Antibody substitutions at a tryptophan-containing site on CutA

A tryptophan on a strand of the bacterial divalent-cation tolerance protein CutA marked this site, which also took in nearby tyrosines, acidic residues and parts of two helices. The binder was an antibody Fv. Every structure and binding outcome described here was computed, and none was measured.

Target sequence: MSAEPQAVVVLSTAPSPEVAAQVARELVDAELAACVNVVPGVRSIYRWQGKVHDEGELLLVIKTTPALQERLLEKLAQVHPYDVPEGLALPTQGGSPAYLRWIHEVTA

Starting Fv: VH: QVQLQQPGAELVKPGASVKLSCKASGYTFDEFFTHWVKQRPGRGLEWIGRIYPLVDEVKYNEKFKSKATLTVDKPSSTAYMQLSSLTSEDSAVYYCARGFEFMGKRDAYWGQGTTLTVSS VL: QAVVTQESALTTSPGETVTLTCRSSTGAVKLINYVNWVQEKPDHLFTGLIGGTNKRLPGVPARFSGSLIGDKAALTITGAQTEDEAIYFCALKDGGHRVFGGGTKLTVL

This is the structural model for those sequences.
């Protein structure tokens, strides 16, 4: 165990501001995420079924702990509208100690 | 163009098992969920579960977890549902369906259903 | 496990506005339940109408609309037509599952 608590950032997307806010609220209320930033103005350009698509979305930046990340990803799949929602967990190399402690304190 | 082909009927005896098939065509089978739905007259529709062949992931309605087993044969683009320990309560029409929401795209295609009769 | 309840039957006339509802035993139906509405016509002909609670699927006539009204999801047919006589099912996403209602038989006389 490191001397500092660690965080995980999970990236996801949502199709509308209303869905983004609802998903974020579900994760925070379940105490699986300390914070979810909802970032508008995302264009998702991707290939699917032989075609390139260009869709407007919102980015969710989800702050959680290594211990909770699998439970968070499960909850995300439960509350997210997509059949296969984006859920990419990125371990952090560090962070401000007070912020990292806060993340752990507010996630049971 | 998208088609889900199911046998029209199956007649089986109580206590037996049956394996219902759903042959997909007109799309990339592995990349979509295949759902299974039960319909009894006057009882509406019941979602049984779904399978995602790309990652071999299955999810079940808890009510059907001990009754149904979902599998696929990827080379033939065919989904299967095995129903075990059949009783008269299992007599129903069973549908497979391709339903998918992916980054704002929404689709739904249904098979014509298999009428299962469990008769002594 | 959630139980989804719909009116068993409704009767309307051509040109009338009719609203079908969809209620959940676990609480108010919310946007996060991503309600789908599906039409069943004779010989097991299923056609998707509404996805994502209020988004009309491609090719669906404009007279069909989906919404949330109070604690329920609703399918409204504005100016019902005789070909709208069918059974209508709602489905809710709940915990990664889809839960269907019992269906509403709509009669257009």
């Amino acid at each position: 165990m490191s001397a500092e608590p660690q965080a995980v950032v999970v990236l996801s997307t949502a199709p509308s501001p209303e869905v983004a806010a609802q998903v974020a609220r579900e994760l925070v209320d379940a105490e699986l995420a300390a914070c979810v930033n909802v970032v508008p103005g995302v264009r998702s350009i991707y290939r699917w079924q032989g075609k390139v698509h260009d869709e407007g979305e919102l980015l969710l930046v989800i702050k959680t702990t290594p211990a909770l990340q699998e439970r968070l990803l499960e909850k995300l799949a439960q509350v997210h509208p997509y059949d296969v929602p984006e859920g990419l967990a990125l371990p952090t190399q560090g962070g401000s100690p007070a912020y990292l402690r806060w993340i752990h304190e507010v996630t049971a | 163009q998208v088609q889900l082909q199911q046998p029209g009927a199956e007649l089986v005896k109580p206590g037996a098992s049956v394996k219902l098939s759903c042959k997909a065509s007109g799309y990339t089978f592995d990349e979509f969920f295949t759902h299974w739905v039960k319909q009894r007259p006057g009882r509406g529709l019941e979602w049984i579960g779904r399978i995602y062949p790309l990652v071999d992931e299955v999810k079940y309605n808890e009510k059907f977890k001990s009754k149904a087993t979902l599998t696929v044969d990827k080379p033939s683009s065919t989904a299967y549902m095995q129903l075990s320990s059949l009783t008269s309560e299992d007599s129903a029409v069973y549908y497979c369906a391709r339903g998918f929401e992916f980054m704002g795209k929404r689709d739904a295609y249904w098979g014509q259903g298999t009428t299962l009769t469990v008769s002594s | 496990q959630a139980v989804v309840t719909q009116e068993s039957a409704l009767t309307t006339s051509p040109g009338e506005t009719v609203t079908l509802t969809c209620r959940s035993s676990t609480g108010a139906v919310k946007l996060i339940n991503y309600v789908n509405w599906v039409q069943e016509k004779p010989d097991h002909l299923f056609t998707g109408l509404i996805g994502g609670t209020n988004k009309r699927l491609p090719g669906v006539p404009a007279r069909f609309s989906g919404s949330l009204i109070g604690d329920k999801a609703a399918l409204t047919i504005t100016g019902a037509q005789t070909e709208d006589e069918a059974i209508y099912f709602c489905a809710l996403k709940d915990g990664g599952h889809r839960v269907f209602g019992g269906g509403t038989k709509l009669t257009v006389l």

Antibody residues are marked HC (heavy chain) or LC (light chain) and numbered sequentially along each chain. Unmarked residues belong to CutA. Initially, the third HC loop lay against Tyr46, Trp48, Tyr82 and Asp83, while the first LC loop met the helices. Each variant was made from and compared with the template, the best design up to that point.

HC Phe33Tyr added a hydroxyl to a ring that packed against Asp83 and Val84. It was predicted to destabilize the complex. No reliable pose emerged, so the cause was uncertain, though the hydroxyl may have lacked room or a partner.

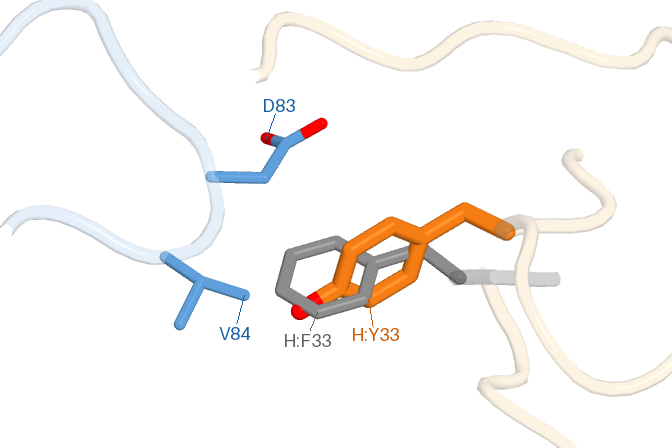
HC Phe33Tyr beside Asp83 and Val84, with the old side chain gray, the new one orange and target residues blue. Dashes in these pictures mark polar contacts in a single prediction; only those that persist from model to model count as bonds in the text.

HC Tyr52Asp replaced a ring that rested on Val84. With it in place, predicted binding was weaker than for the template. The complex could not be modelled with confidence, but a short, charged side chain was plausibly a poor cover for valine.

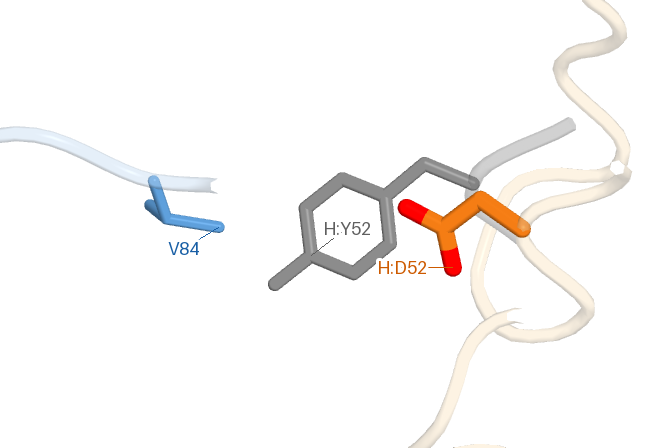
HC Tyr52Asp beside Val84.

HC Phe33His put a smaller, more polar ring at the contact with Asp83 and Val84. Introducing it lowered the predicted affinity. The pose was again uncertain, and the result suggested only that aromatic character alone was insufficient here.

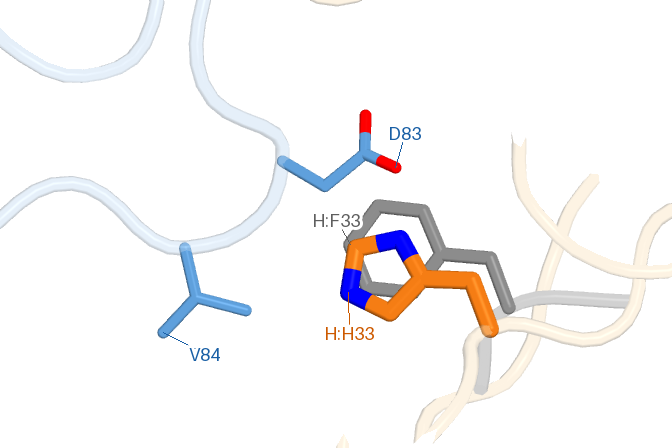
HC Phe33His beside Asp83 and Val84.

HC Arg98Tyr changed a residue that only grazed Gln49. In the model, it probably left recognition intact. The tyrosine made no consistent target contact, and gains elsewhere, including a salt bridge from LC Lys30 to Glu26, may have offset lost hydrogen bonds to His53 and Val79. The template was retained.

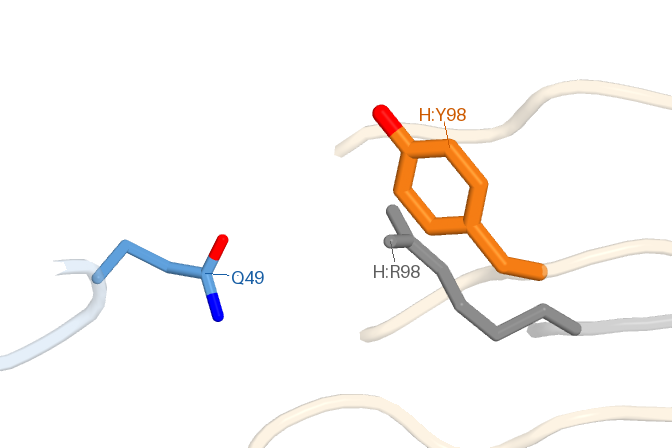
HC Arg98Tyr near Gln49.

HC Glu101Arg/Met103Arg altered two residues in the third loop. The glutamate had packed on Tyr82 and made backbone hydrogen bonds with Asp83, while the methionine had lain against Tyr46 and Tyr82. The pair was predicted to stabilize the complex and became the template.

HC Arg101 kept the backbone bonds, formed a salt bridge with Asp83 and hydrogen-bonded to the Pro81 backbone. HC Arg103 preserved the aromatic packing and added a salt bridge with Glu57, while HC Gly104 gained a backbone bond to Glu55. Arginine probably suited this acidic surface because its long stem could lie on rings while its tip reached a carboxylate. Neither substitution was tested alone.

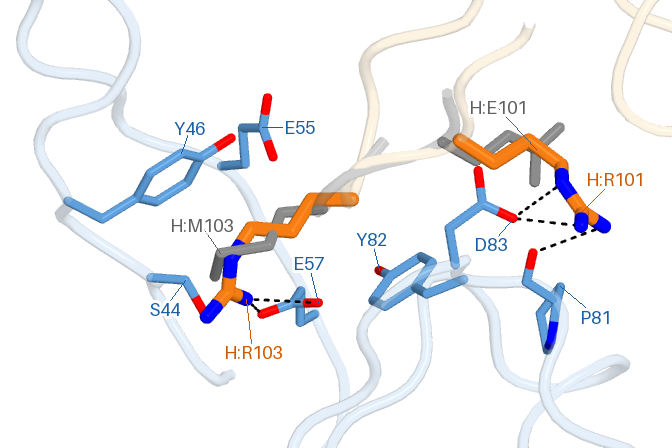
HC Glu101Arg/Met103Arg among Tyr46, Glu57, Pro81, Tyr82 and Asp83.

HC Thr28His enlarged a first-loop residue that had scarcely reached Gln49. Predicted binding was stronger than for the template, and the substitution was kept. The histidine packed on Gln49 and made a backbone hydrogen bond to it, while HC Glu31 gained contacts with Trp48 and Gln49. Closer seating of the whole loop was a likely reason.

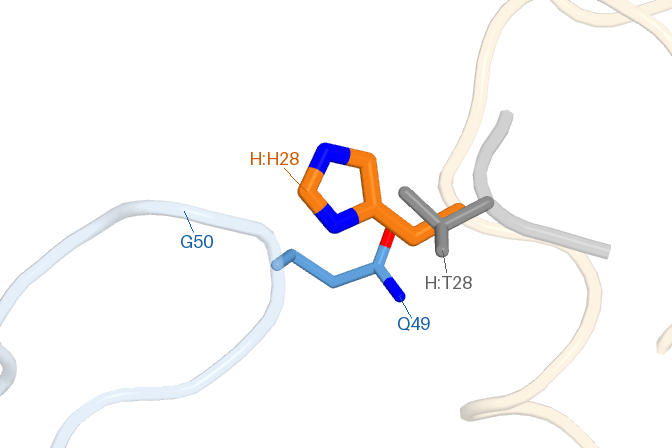
HC Thr28His beside Gln49 and Gly50.

HC Phe33His was then tried on this template, where the phenylalanine still touched Asp83 and Val84. It sharply lowered the predicted affinity. Histidine retained only the Asp83 contact, and HC His28 and HC Glu31 lost hydrogen bonds to Gln49, suggesting that the effect spread along the loop.

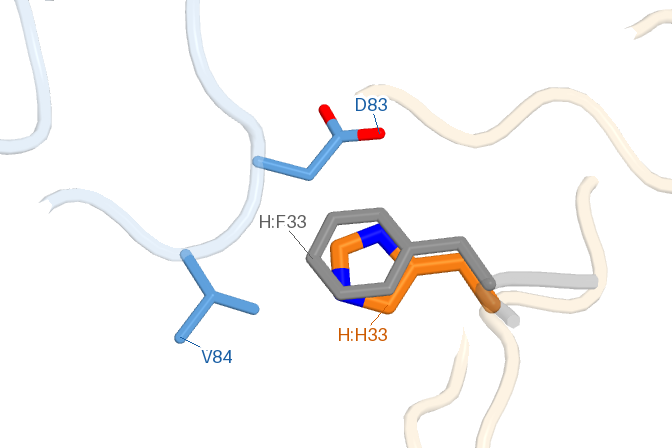
HC Phe33His with Asp83 and Val84.

HC Gly104Arg placed a long side chain where glycine had lightly touched Tyr82. According to the model, it probably impaired recognition severely. No dependable pose was obtained, although the loop may have had difficulty accommodating the bulk in this setting.

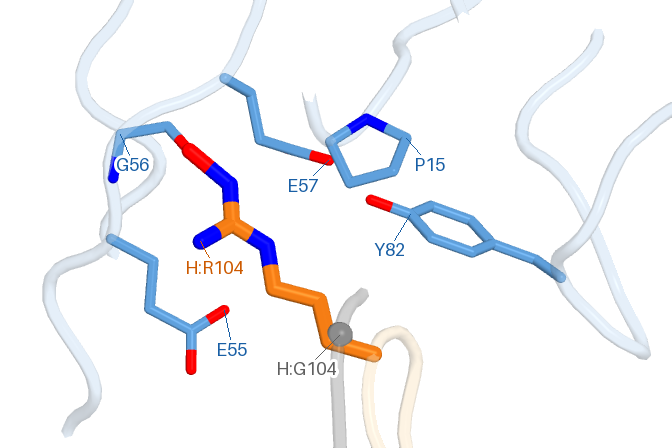
HC Gly104Arg near Pro15, Glu55, Glu57 and Tyr82.

HC Lys105His replaced a lysine that packed on Trp48 and His53, hydrogen-bonded to His53 and formed a salt bridge with Glu55. The substitution was predicted to stabilize the complex and was carried forward. Histidine kept the packing and hydrogen-bonded to Tyr46, and HC Arg103 gained contact with Ser44. A compact polar ring apparently suited this aromatic cluster well enough to outweigh the lost salt bridge.

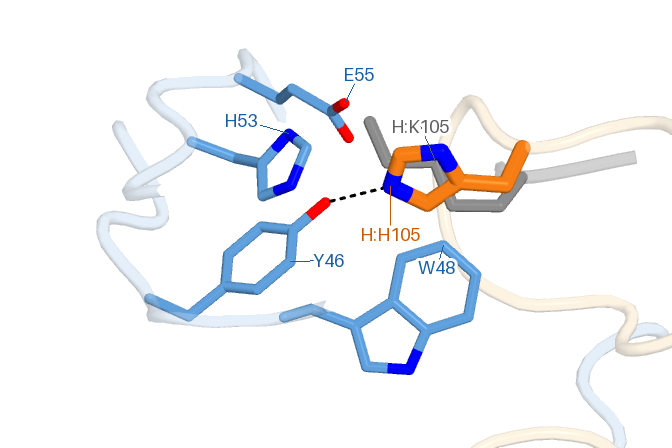
HC Lys105His among Tyr46, Trp48, His53 and Glu55.

HC Glu31Asp/Phe33His/Gly104Arg changed a glutamate hydrogen-bonded to Trp48 and Gln49, the ring against Asp83 and Val84, and the glycine whose backbone bonded to Glu55. With all three in place, predicted binding was weaker. The arginine formed a salt bridge with Glu55, but the aspartate only brushed Trp48, the histidine missed Val84, and HC His28 left Gln49. Loosening of the first loop may have outweighed the new charge pair.

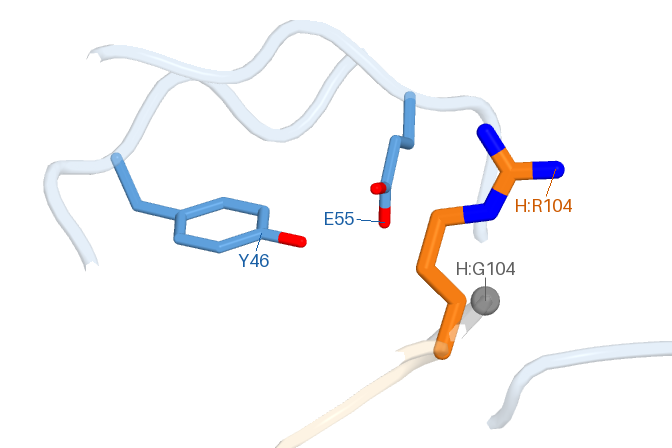
HC Gly104Arg, one of the variant's three substitutions, beside Tyr46 and Glu55.

HC Glu31Asp/LC Gly95Asn shortened the same glutamate at Trp48 and Gln49 and replaced a glycine at the fringe of Gln78. Introducing the pair greatly lowered the predicted affinity. Both new residues made only marginal contact, and HC His28 again lost Gln49. The loss of first-loop hydrogen bonds was a possible cause, but the two substitutions could not be separated.

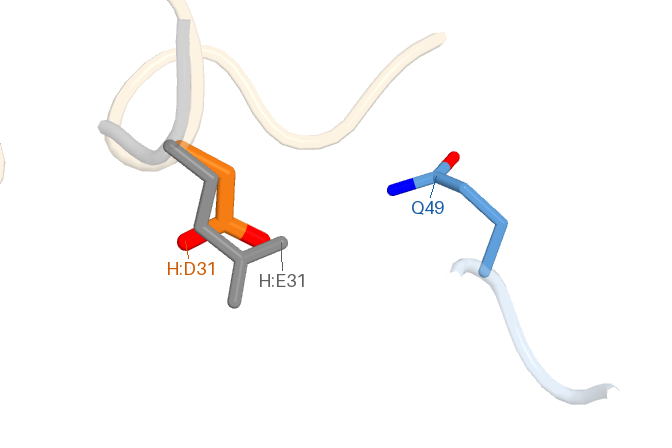
HC Glu31Asp near Gln49, with the old binder laid onto the new pose.

HC Gly104Arg was next made alone, replacing the glycine bonded to Glu55. The model indicated that it probably impaired recognition. The arginine formed a salt bridge with Glu55 and hydrogen bonds to the backbones of Pro15 and Gly56, yet HC His28 lost Gln49 and HC Glu31 lost its packing on Trp48. The local gains seemed to come at the first loop's expense.

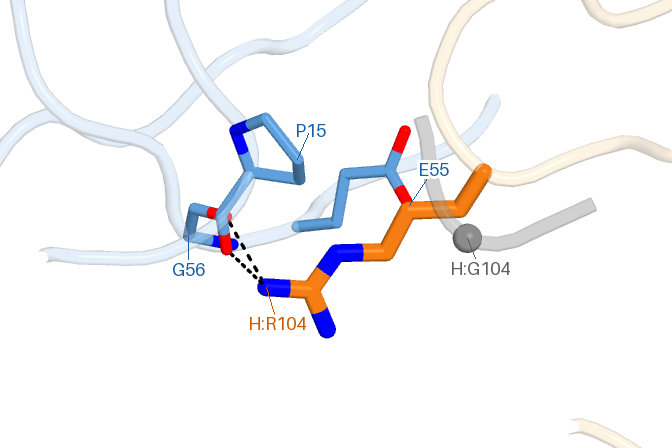
HC Gly104Arg with Pro15, Glu55 and Gly56.

HC Glu31Asp/LC Lys30Leu/LC Tyr34Asn changed the glutamate at Trp48 and Gln49, a lysine with no lasting target contact, and a tyrosine resting on Pro81. This combination was predicted to stabilize the complex and became the template.

HC Asp31 hydrogen-bonded to Gln49, LC Leu30 packed on Gln22, and LC Asn34 both packed on Pro81 and bonded to its backbone. HC Arg103 gained a salt bridge with Glu86 and HC Phe102 reached Val84, although HC His28 lost its Gln49 contacts. The small amide may have allowed a closer fit around Pro81, but no single substitution could be credited. HC Glu31Asp had now appeared in both favorable and unfavorable combinations.

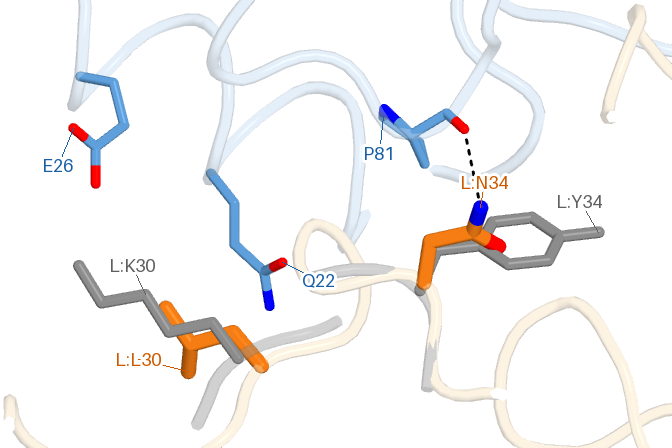
LC Lys30Leu and LC Tyr34Asn with Gln22, Glu26 and Pro81.

HC Gly104Arg was tried in this new background, where glycine still made its backbone bond to Glu55. Predicted binding was about the same as for the template, so glycine stayed. The arginine paired with Glu55 and HC His105 gained contacts with Tyr46 and His53, but HC Arg103 lost its bridge to Glu86. Here too, the added arginine appeared to trade one interaction for another.

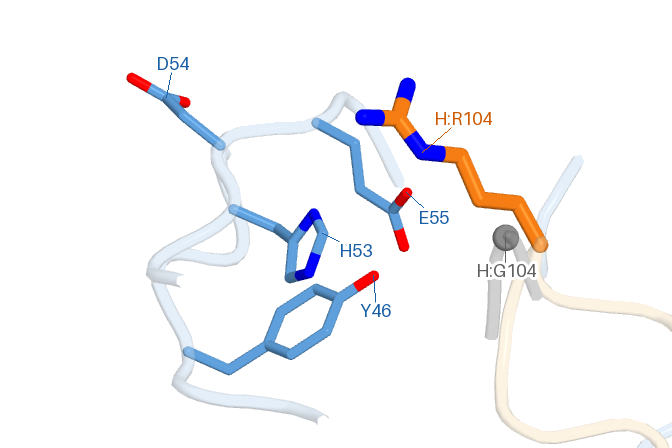
HC Gly104Arg near Tyr46, His53, Asp54 and Glu55.

HC Asp31Gln/HC Phe33Lys/LC Gly96Glu altered the hydrogen-bond partner of Gln49, a ring now touching only Asp83, and a glycine just within reach of Gln78. Introducing them left the predicted affinity about level, and they were not adopted. Glutamine kept the Gln49 bond, lysine packed on Asp83 and formed a salt bridge with it, and glutamate packed on Gln78. Charge pairing may have compensated for the missing ring, though the accompanying substitutions left this uncertain.

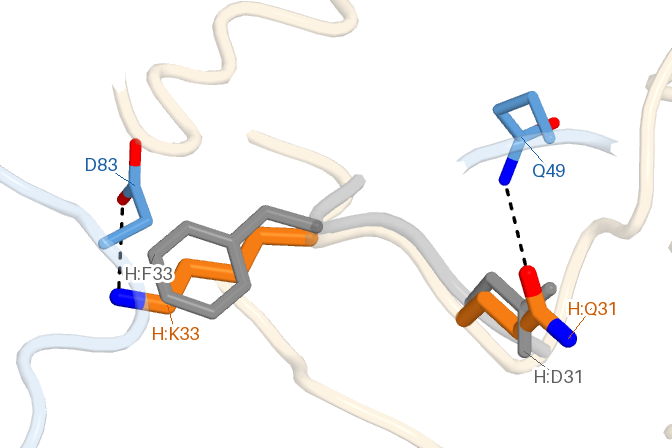
HC Asp31Gln and HC Phe33Lys with Gln49 and Asp83.

HC Phe33Tyr/Phe102Tyr/Arg103Tyr replaced the ring on Asp83, the ring against Tyr46, Trp48 and Val84, and the arginine that lay on Tyr46 and Tyr82 and paired with Glu57 and Glu86. In the model, this probably caused a severe loss of recognition. No trustworthy pose resulted. Removing the partner of two carboxylates and adding hydroxyls to packed rings could each have contributed.

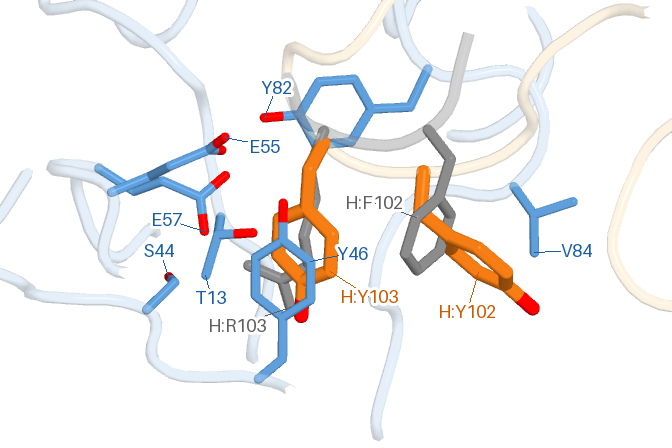
HC Phe102Tyr and HC Arg103Tyr near Tyr46, Glu57, Tyr82 and Val84.

LC Leu31Ala trimmed a residue that packed on Val19 and made a backbone hydrogen bond to Gln22. The predicted stability of the complex was essentially unchanged, and leucine was retained. Alanine lost the packing but kept the bond, suggesting that the leucine side chain contributed little.

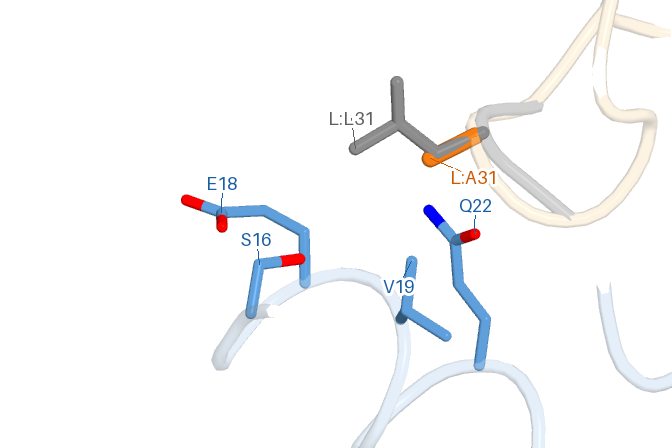
LC Leu31Ala near Glu18, Val19 and Gln22.

HC Gly99Ile added a branched side chain where glycine had only skimmed Asp83. With it in place, predicted binding was stronger than for the template, and it was kept. Isoleucine itself hardly touched the target, so its direct contacts did not explain the gain. HC His105 gained a hydrogen bond to Tyr46 and packing on Tyr46 and His53, perhaps because the loop was better supported, although the same contacts had appeared in variants that brought no improvement.

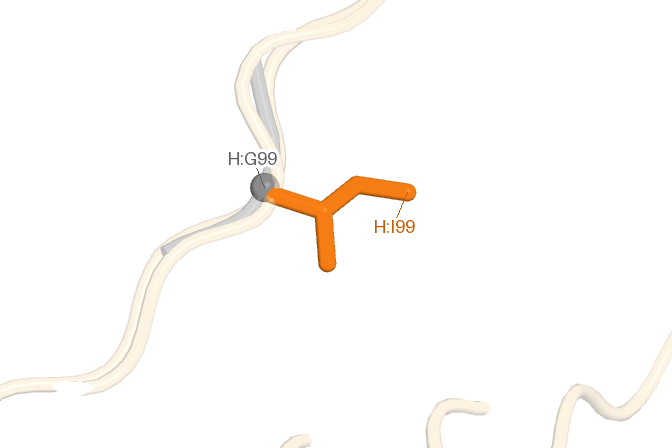
HC Gly99Ile, with no target residue close enough to be drawn.

That variant was the best overall, with a confidently modelled interface and far better predicted binding than the starting Fv. It carried HC Thr28His/Glu31Asp/Gly99Ile/Glu101Arg/Met103Arg/Lys105His and LC Lys30Leu/Tyr34Asn.

Final Fv: VH: QVQLQQPGAELVKPGASVKLSCKASGYHFDDFFTHWVKQRPGRGLEWIGRIYPLVDEVKYNEKFKSKATLTVDKPSSTAYMQLSSLTSEDSAVYYCARIFRFRGHRDAYWGQGTTLTVSS VL: QAVVTQESALTTSPGETVTLTCRSSTGAVLLINNVNWVQEKPDHLFTGLIGGTNKRLPGVPARFSGSLIGDKAALTITGAQTEDEAIYFCALKDGGHRVFGGGTKLTVL

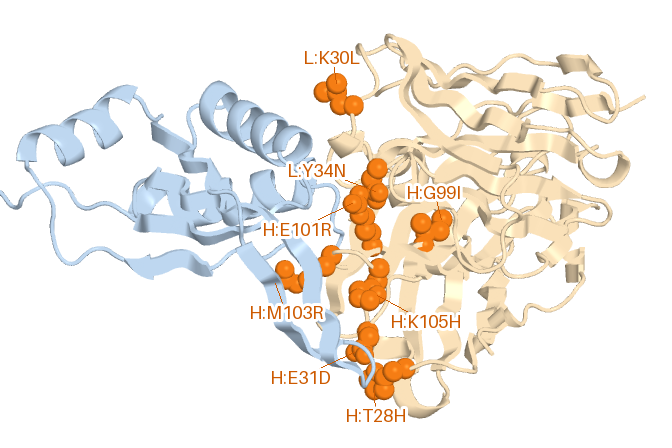
The final complex, with the target pale blue, the binder pale orange and side chains that differ from the start shown as orange spheres.

The predictions favored an interface centered on the third HC loop, with rings against CutA's aromatic residues and long cations toward its acids. HC Phe32, Phe100, Phe102 and His105 gathered around Trp48, with the histidine also bonding to Tyr46. Arginines at HC 101 and 103 were favored as a pair, the first holding Asp83 through its backbone and the second reaching Glu57 and Glu86. Around this core, the best model placed a polar side chain at HC 31 for Gln49, phenylalanine at HC 33 for Asp83, tyrosine at HC 52 for Val84 and isoleucine at HC 99, largely out of contact with the target. It also had leucine at LC 30 against Gln22, a small amide at LC 34 against Pro81, and LC Lys93 bonding to the backbones of Ala77, His80 and Tyr82.

The predictions disfavored histidine or tyrosine at HC 33, aspartate at HC 52, and the combination that put tyrosines at HC 102 and 103. They also favored keeping glycine at HC 104, where arginine never improved predicted binding, even when it formed a salt bridge with Glu55.